The target was an antitoxin Xre/MbcA/ParS toxin-binding domain-containing protein from an uncultured Jannaschia species.

Target sequence: MNRKANDRSKSVVDADGRVTRPAAIHVISKAARRIARAWSLTPDEAARLLDVPDVVWARIAAGSYAEPFEAGQGKRAGLLVALYEDGHRAFEGPLATTWVMRPNTGPDFGGRRPVDLMLDDGIEGMRIVLAHLQYIWYGK

Starting nanobody (VHH), numbered sequentially along the chain: QLQLVESGGGLVQAGGSMRLSCAASRNLVFYEVGWHRQAPGKQRELVAKIWYTEPDYADSVKGRFTISRDNTKNTVYLQMNSLKVEDTAVYYCAADYPFEDVTYWGQGTQVTVSS

A model of the two together, with the target as the first chain:
Amino acid sequence: MNRKANDRSKSVVDADGRVTRPAAIHVISKAARRIARAWSLTPDEAARLLDVPDVVWARIAAGSYAEPFEAGQGKRAGLLVALYEDGHRAFEGPLATTWVMRPNTGPDFGGRRPVDLMLDDGIEGMRIVLAHLQYIWYGK
Amino acid sequence: QLQLVESGGGLVQAGGSMRLSCAASRNLVFYEVGWHRQAPGKQRELVAKIWYTEPDYADSVKGRFTISRDNTKNTVYLQMNSLKVEDTAVYYCAADYPFEDVTYWGQGTQVTVSS
Repeated sequence: MNRKANDRSKSVVDADGRVTRPAAIHVISKAARRIARAWSLTPDEAARLLDVPDVVWARIAAGSYAEPFEAGQGKRAGLLVALYEDGHRAFEGPLATTWVMRPNTGPDFGGRRPVDLMLDDGIEGMRIVLAHLQYIWYGK
Repeated sequence: QLQLVESGGGLVQAGGSMRLSCAASRNLVFYEVGWHRQAPGKQRELVAKIWYTEPDYADSVKGRFTISRDNTKNTVYLQMNSLKVEDTAVYYCAADYPFEDVTYWGQGTQVTVSS
């Protein structure tokens, strides 16, 4: 197996995990805008979930952002896409997009909205919410 | 938790063509997806990979194979033309998640090229 050249020649992330390729920046920005709209996120919520400054989120929302993302921001974008997709698998109808804003009394949420767990705990909160959605979907 | 299912393999004459499909259980937008192959007694090798719209190919298949994707169907394709006996192998679909060190593999599909 020749891993050397092919493993690194077209990588989405660089050696530090940063997203510097224009196509990758575009894909992440587009996904973040679509999810923010679908979940009716405030600009503050969207910025915090992606861990970007407010001014950066404004540029992303406007479709003009073309600067690198840090490694954590790329991970957050990937998690947001997975959460969006698995929400549509776990729930039907309007709940497929509104679930993220509905208070949840389950053990991990304690009456908080799923979005609040994600805002409070970042990547780890997102992983907890994702596992919850997957449990619902696989448990069907 | 990504599931990949290959299809399209089989028997083909040398010089012929074949198209493999890899259907994914979820959106592949952030995945680098590729095809690997393993001939009997040999190590598994990368054949082609694609991230977004940017393909990359092993030298041995360049000009003969084309990788593409249809994100509306969560499917990646490998079009194989001008097939040679040495292309005989089990072909595996793989999806790398670049933000984690995780690779998901399909079960493989046999491609046999007869002379």

Nothing was measured in the laboratory; all structures and effects on binding were computed predictions.

## Trial 1: position 29

The first mutation put isoleucine in place of Val29, a residue in the binder's CDR1 loop that only grazed the target's Val27 and Val81. It was predicted to boost binding, and the variant became the reference, the design on which the next trials were built and judged. Ile29 rested against Val27, suggesting that its extra carbon reached a hydrophobic surface that valine nearly missed.

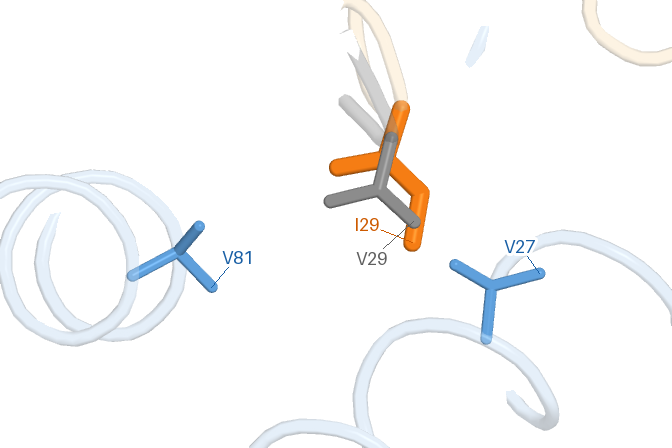
Isoleucine (orange) in place of Val29 (gray), with the target's Val27 and Val81 (blue). The close-ups each come from a single predicted structure, whose polar contacts are dashed; only those that persist from model to model count as bonds in the text.

## Trial 2: positions 54 and 99

Tyrosine went in place of Glu54 in CDR2, and valine in place of Phe99 in CDR3. Glu54 had formed a salt bridge with the target's Arg21, while Phe99 lay against target residues Val12, Val13, Gly74 and Lys75. The modelled interaction got much weaker, and the reference stayed. No reliable binding pose emerged, but losing either a charge pair or a broad aromatic contact could have been responsible.

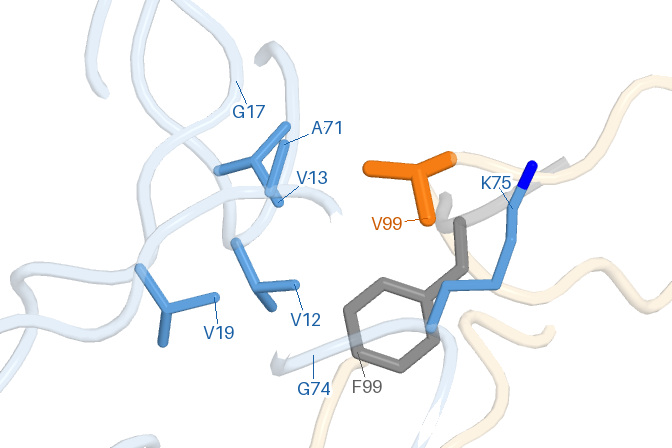
Valine in place of Phe99, with target residues including Val12, Val13, Gly74 and Lys75.

## Trial 3: positions 51 and 100

This variant carried phenylalanine in place of Trp51 in CDR2 and alanine in place of Glu100 in CDR3. The tryptophan had covered the target's Val12, Arg21, Ala23 and Ala24, and the glutamate had paired with its Arg127. Together the mutations were predicted to be deleterious, and they were set aside.

Phe51 kept the old contacts and added the target's Val27, whereas Ala100 found no lasting partner. The binder shifted, gaining contacts that included a salt bridge from its Glu32 to Arg21. However, Ile29 lost its packing, and the binder's Ser25 and Asn27 lost backbone hydrogen bonds to the target's Arg89 and Glu85. These losses may have outweighed the gains.

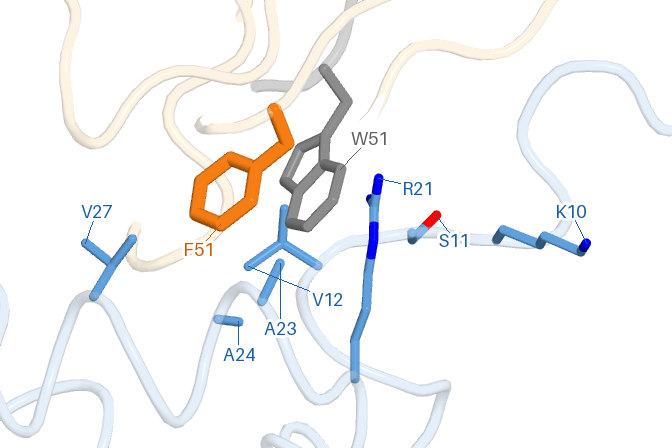
Phenylalanine in place of Trp51, with the target's Val12, Arg21, Ala23, Ala24 and Val27.

## Trial 4: positions 98 and 99

CDR3 received phenylalanine in place of Pro98 and tyrosine in place of Phe99. Both original residues had touched the target's Val12 and Val13, with Phe99 also reaching Gly74 and Lys75. The pair was expected to hurt binding badly and was not kept. The binder could not be placed with confidence; a bulky ring at 98 or a hydroxyl at 99 may have fitted poorly against this largely nonpolar patch.

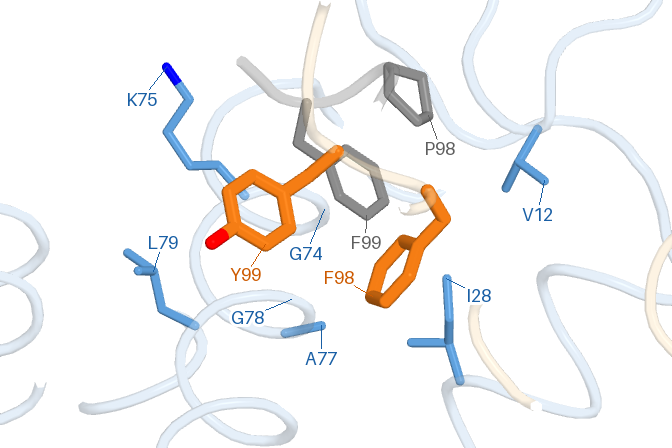
Phenylalanine in place of Pro98 and tyrosine in place of Phe99, with the target's Val12, Ile28, Gly74 and Lys75.

## Trial 5: positions 26 and 55

Asparagine was tried in place of Arg26 in CDR1, with histidine in place of Pro55 in CDR2. Arg26 had made a salt bridge to the target's Asp86, close to the like-charged Arg89, while Pro55 merely brushed the target's Lys10. Predicted binding diminished sharply, so the reference was unchanged. There was no dependable structure to inspect, although removing the positive partner of Asp86 was a plausible cause.

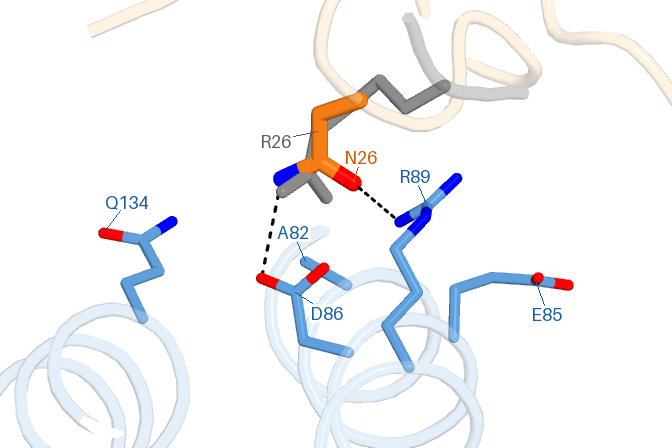
Asparagine in place of Arg26, with the target's Glu85, Asp86 and Arg89.

## Trial 6: positions 54 and 101

Next came arginine in place of Glu54, the partner of the target's Arg21, and glycine in place of Asp101, a CDR3 residue with no consistent target contact. The modelled interaction got weaker, and both mutations were dropped. Arg54 now sat near Arg21, probably turning attraction into repulsion. Gly101 also lacked a stable contact, though it could have made the loop more flexible.

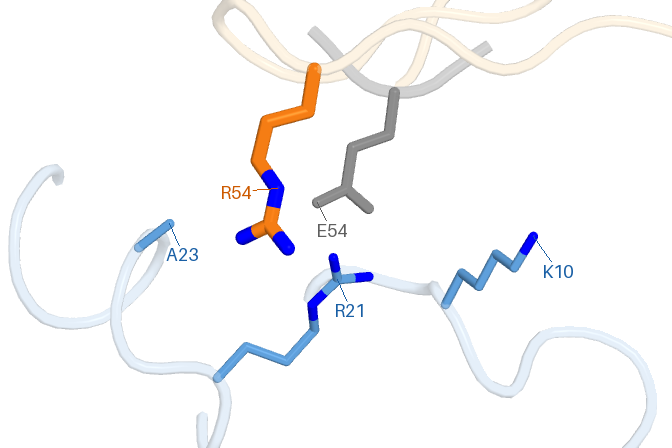
Arginine in place of Glu54, with the target's Lys10, Arg21 and Ala23.

## Trial 7: positions 26 and 30

CDR1 took glycine in place of Arg26 and serine in place of Phe30. Arg26 had paired with the target's Asp86, and Phe30 had nestled among its helical residues Val27, Ile28, Ala77, Gly78 and Val81. This combination was predicted to be strongly deleterious and was discarded. Its pose remained uncertain. A small polar serine would probably fill that hydrophobic site poorly, but its effect could not be separated from the loss of arginine.

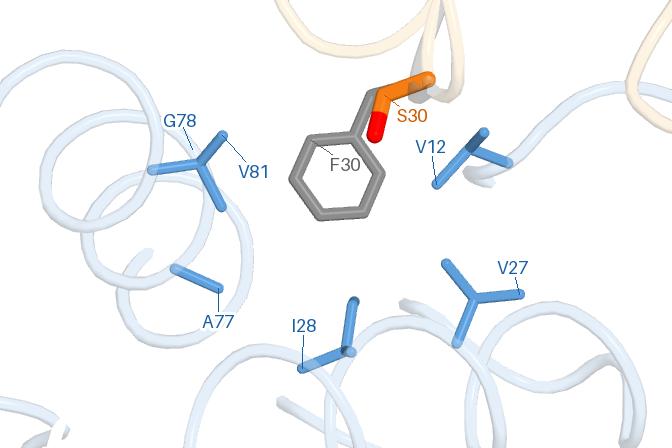
Serine in place of Phe30, laid onto the reference pose, with the target's Val27, Ile28, Ala77, Gly78 and Val81.

## Trial 8: positions 51 and 52

Phenylalanine in place of Trp51 was now combined with aspartate in place of Tyr52. In the reference, Trp51 lay across the target's Val12, Arg21, Ala23 and Ala24, and Tyr52 leaned on its Val27. The mutations were predicted to boost binding greatly, and both entered the reference.

Each new side chain kept its predecessor's partners. Elsewhere, the binder's Glu32 gained a salt bridge to Arg21, while its Phe99 lost contact with Val12. That bridge had also appeared in trial 3, so the smaller ring at 51 may have made room for it. The contacts offered no clear reason to prefer aspartate beside a valine, and neither mutation was tested alone.

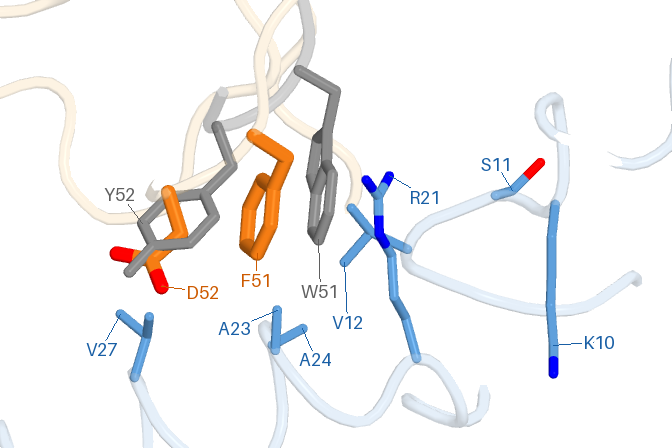
Phenylalanine in place of Trp51 and aspartate in place of Tyr52, with the target's Val12, Arg21, Ala23, Ala24 and Val27.

## Trial 9: positions 26 and 52

Glutamate went in place of Arg26, and tyrosine in place of Asp52. Arg26 had by now bridged to both Glu85 and Asp86 of the target, still near Arg89, and Asp52 touched the target's Val27. The modelled interaction became far weaker, leaving the reference as it was. No trustworthy pose was found. Glutamate was likely repelled by the two acidic residues, and restoring tyrosine may have undone part of the previous gain.

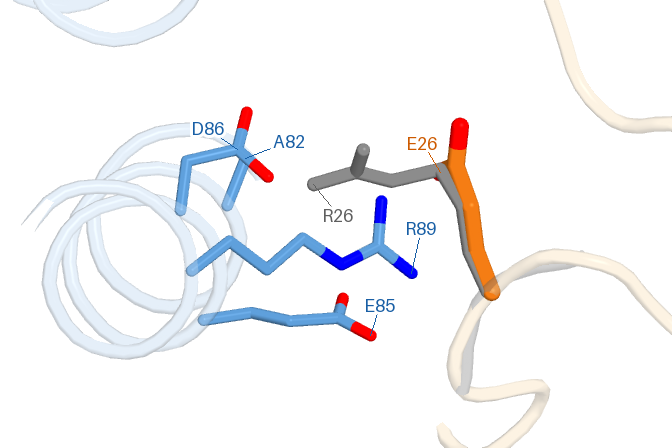
Glutamate in place of Arg26, laid onto the reference pose, with the target's Ala82, Glu85, Asp86 and Arg89.

## Trial 10: position 100

A single mutation put tyrosine in place of Glu100, which had formed a salt bridge with the target's Arg127. It was expected to hurt binding severely and was not carried forward. Although the complex could not be modelled reliably, the effect belonged to this position alone. The lost negative charge, the added bulk or both could have explained it.

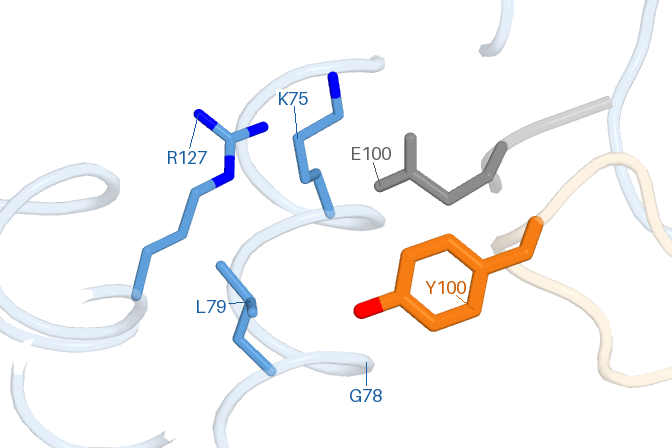
Tyrosine in place of Glu100, with the target's Lys75, Gly78, Leu79 and Arg127.

## Trial 11: positions 32 and 98

This trial paired glutamine in place of Glu32 in CDR1 with leucine in place of Pro98 in CDR3. Glu32 had bridged to the target's Arg21, and Pro98 had rested on its Val12 and Val13. The pair was predicted to be beneficial, and the variant became the reference.

Gln32 hydrogen-bonded to the target's Ser11 and Arg21, and Leu98 kept both valine contacts. The pose shifted, separating the binder's Phe99 from Val13 and breaking the bridge between its Glu100 and the target's Arg127. Glutamine's amide, which can both donate and accept hydrogen bonds, or leucine's larger hydrophobic surface may have more than compensated.

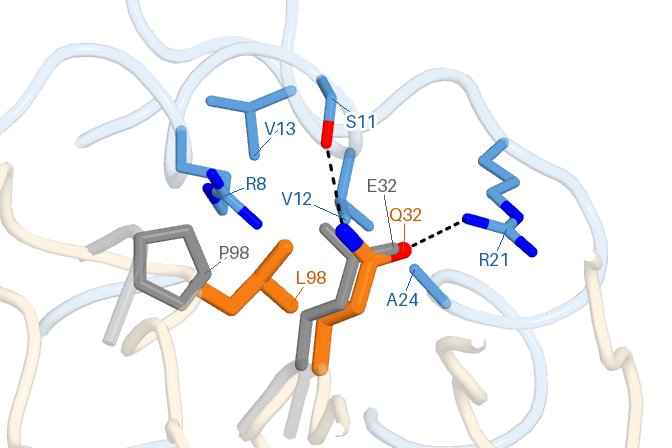
Glutamine in place of Glu32 and leucine in place of Pro98, with the target's Ser11, Val12, Val13 and Arg21.

## Trial 12: positions 52 and 103

Glycine was introduced in place of Asp52, which contacted the target's Val27, and glutamate in place of Thr103, a CDR3 residue that just reached the target's Arg8. The mutations were predicted to diminish binding greatly, and neither was retained. Without a convincing pose, the cause stayed unclear. Glycine may have loosened CDR2, and any attraction between Glu103 and Arg8 was apparently insufficient.

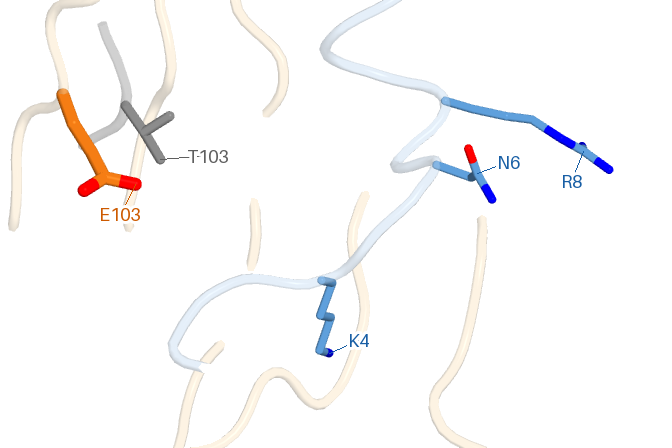
Glutamate in place of Thr103, with the target's Lys4, Asn6 and Arg8.

## Trial 13: positions 51 and 100

The binder received tryptophan in place of Phe51 and aspartate in place of Glu100. Phe51 had sat against the target's Val12, Arg21, Ala23 and Ala24, while Glu100 now only skimmed its Ser9 and Arg127. A much weaker modelled interaction left the reference standing. The binding arrangement was unresolved, but the larger ring might have crowded the area around Arg21, and the shorter acid could also have contributed.

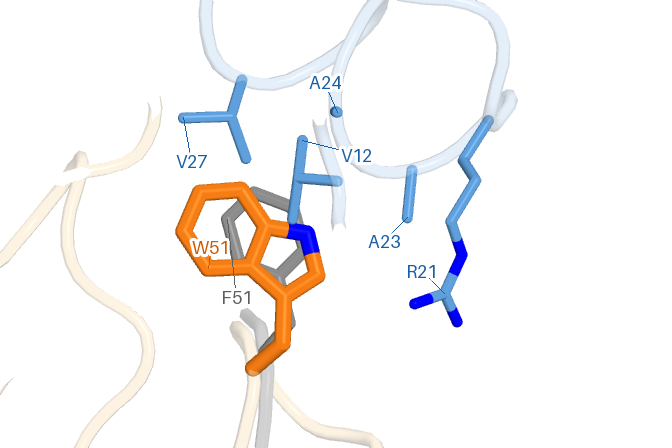
Tryptophan in place of Phe51, with the target's Val12, Arg21, Ala23, Ala24 and Val27.

## Trial 14: positions 51 and 98

Tryptophan in place of Phe51 was next accompanied by proline in place of Leu98. Both outgoing residues had touched the target's Val12, with Phe51 also meeting Arg21, Ala23 and Ala24, and Leu98 meeting Val13. The variant was expected to hurt binding substantially and was set aside. It gave no credible pose. Two large losses sharing tryptophan suggested a preference for phenylalanine at 51, although each involved a second mutation.

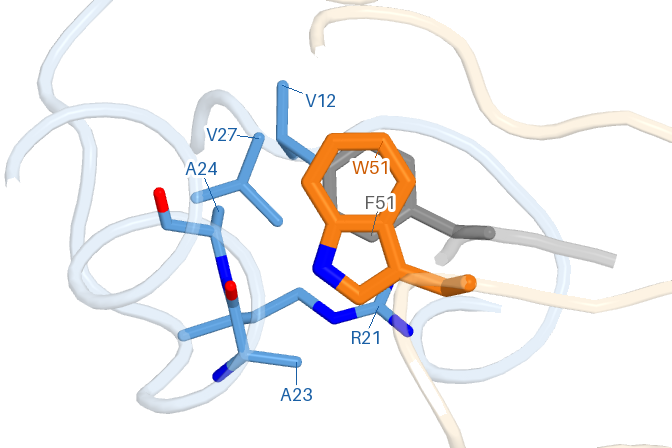
Tryptophan in place of Phe51, shown among target residues Val12, Arg21, Ala23, Ala24 and Val27.

## Trial 15: positions 54 and 103

Valine went in place of Glu54, the salt-bridge partner of the target's Arg21, and glutamate in place of Thr103, which lightly touched the target's Arg8. The pair was predicted to be highly deleterious, and the reference was kept. New contacts could not be assigned with confidence. Every variant lacking Glu54 had fared worse, consistent with a useful charge pair, but Glu103 had also featured in an earlier loss.

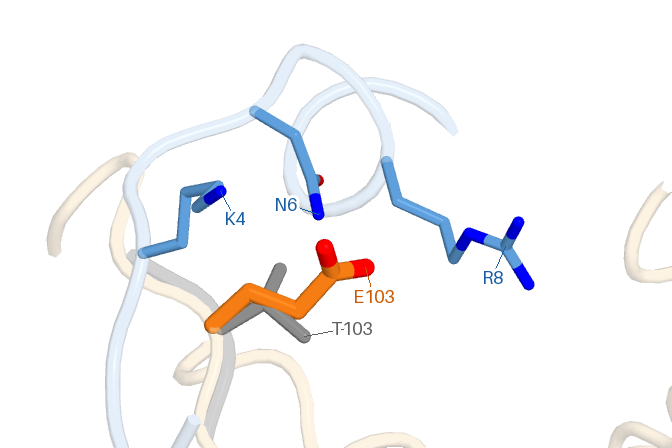
Glutamate in place of Thr103, laid onto the reference pose, with the target's Lys4, Asn6 and Arg8.

## The resulting design

The best design came from trial 11. It differed from the start by Ile29, Gln32, Phe51, Asp52 and Leu98, and was predicted to bind far better, with a confidently modelled interface.

Final sequence: QLQLVESGGGLVQAGGSMRLSCAASRNLIFYQVGWHRQAPGKQRELVAKIFDTEPDYADSVKGRFTISRDNTKNTVYLQMNSLKVEDTAVYYCAADYLFEDVTYWGQGTQVTVSS

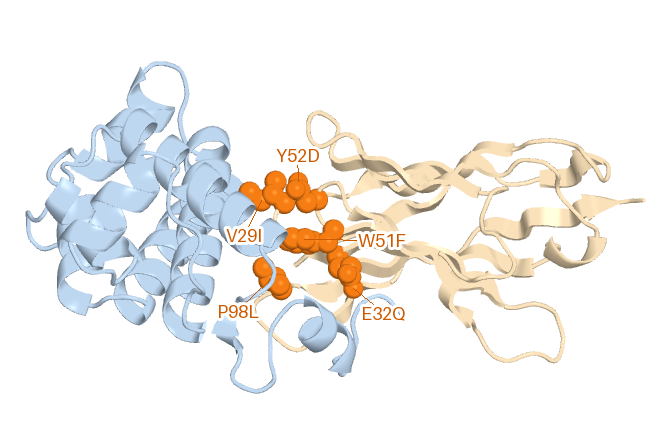
The final complex, with the target pale blue, the binder pale orange and side chains that differ from the start as orange spheres.

The predictions favored hydrophobic side chains across the target's nonpolar surface. The binder's Phe30 and Phe99 lay against the helices around Ile28 and Gly78, Ile29 now met Val81, and Leu98 covered Val12 and Val13. Beside the target's Ala23 and Ala24, phenylalanine at binder position 51 was favored in combination with aspartate at 52.

Around this surface, the predictions favored complementary polar groups: arginine at binder position 26 facing Glu85 and Asp86, glutamate at 54 facing Arg21, and a hydrogen-bonding glutamine at 32 facing Ser11 and Arg21. The binder's Ser25 and Asn27 added backbone hydrogen bonds to Arg89 and Glu85.

Tyrosine at 100 was disfavored on its own. The other cautions came from paired mutations and were less certain: the predictions argued against removing or reversing the charges at 26 and 54, shrinking the rings at 30 and 99, combining phenylalanine at 98 with tyrosine at 99, or returning to tryptophan at 51.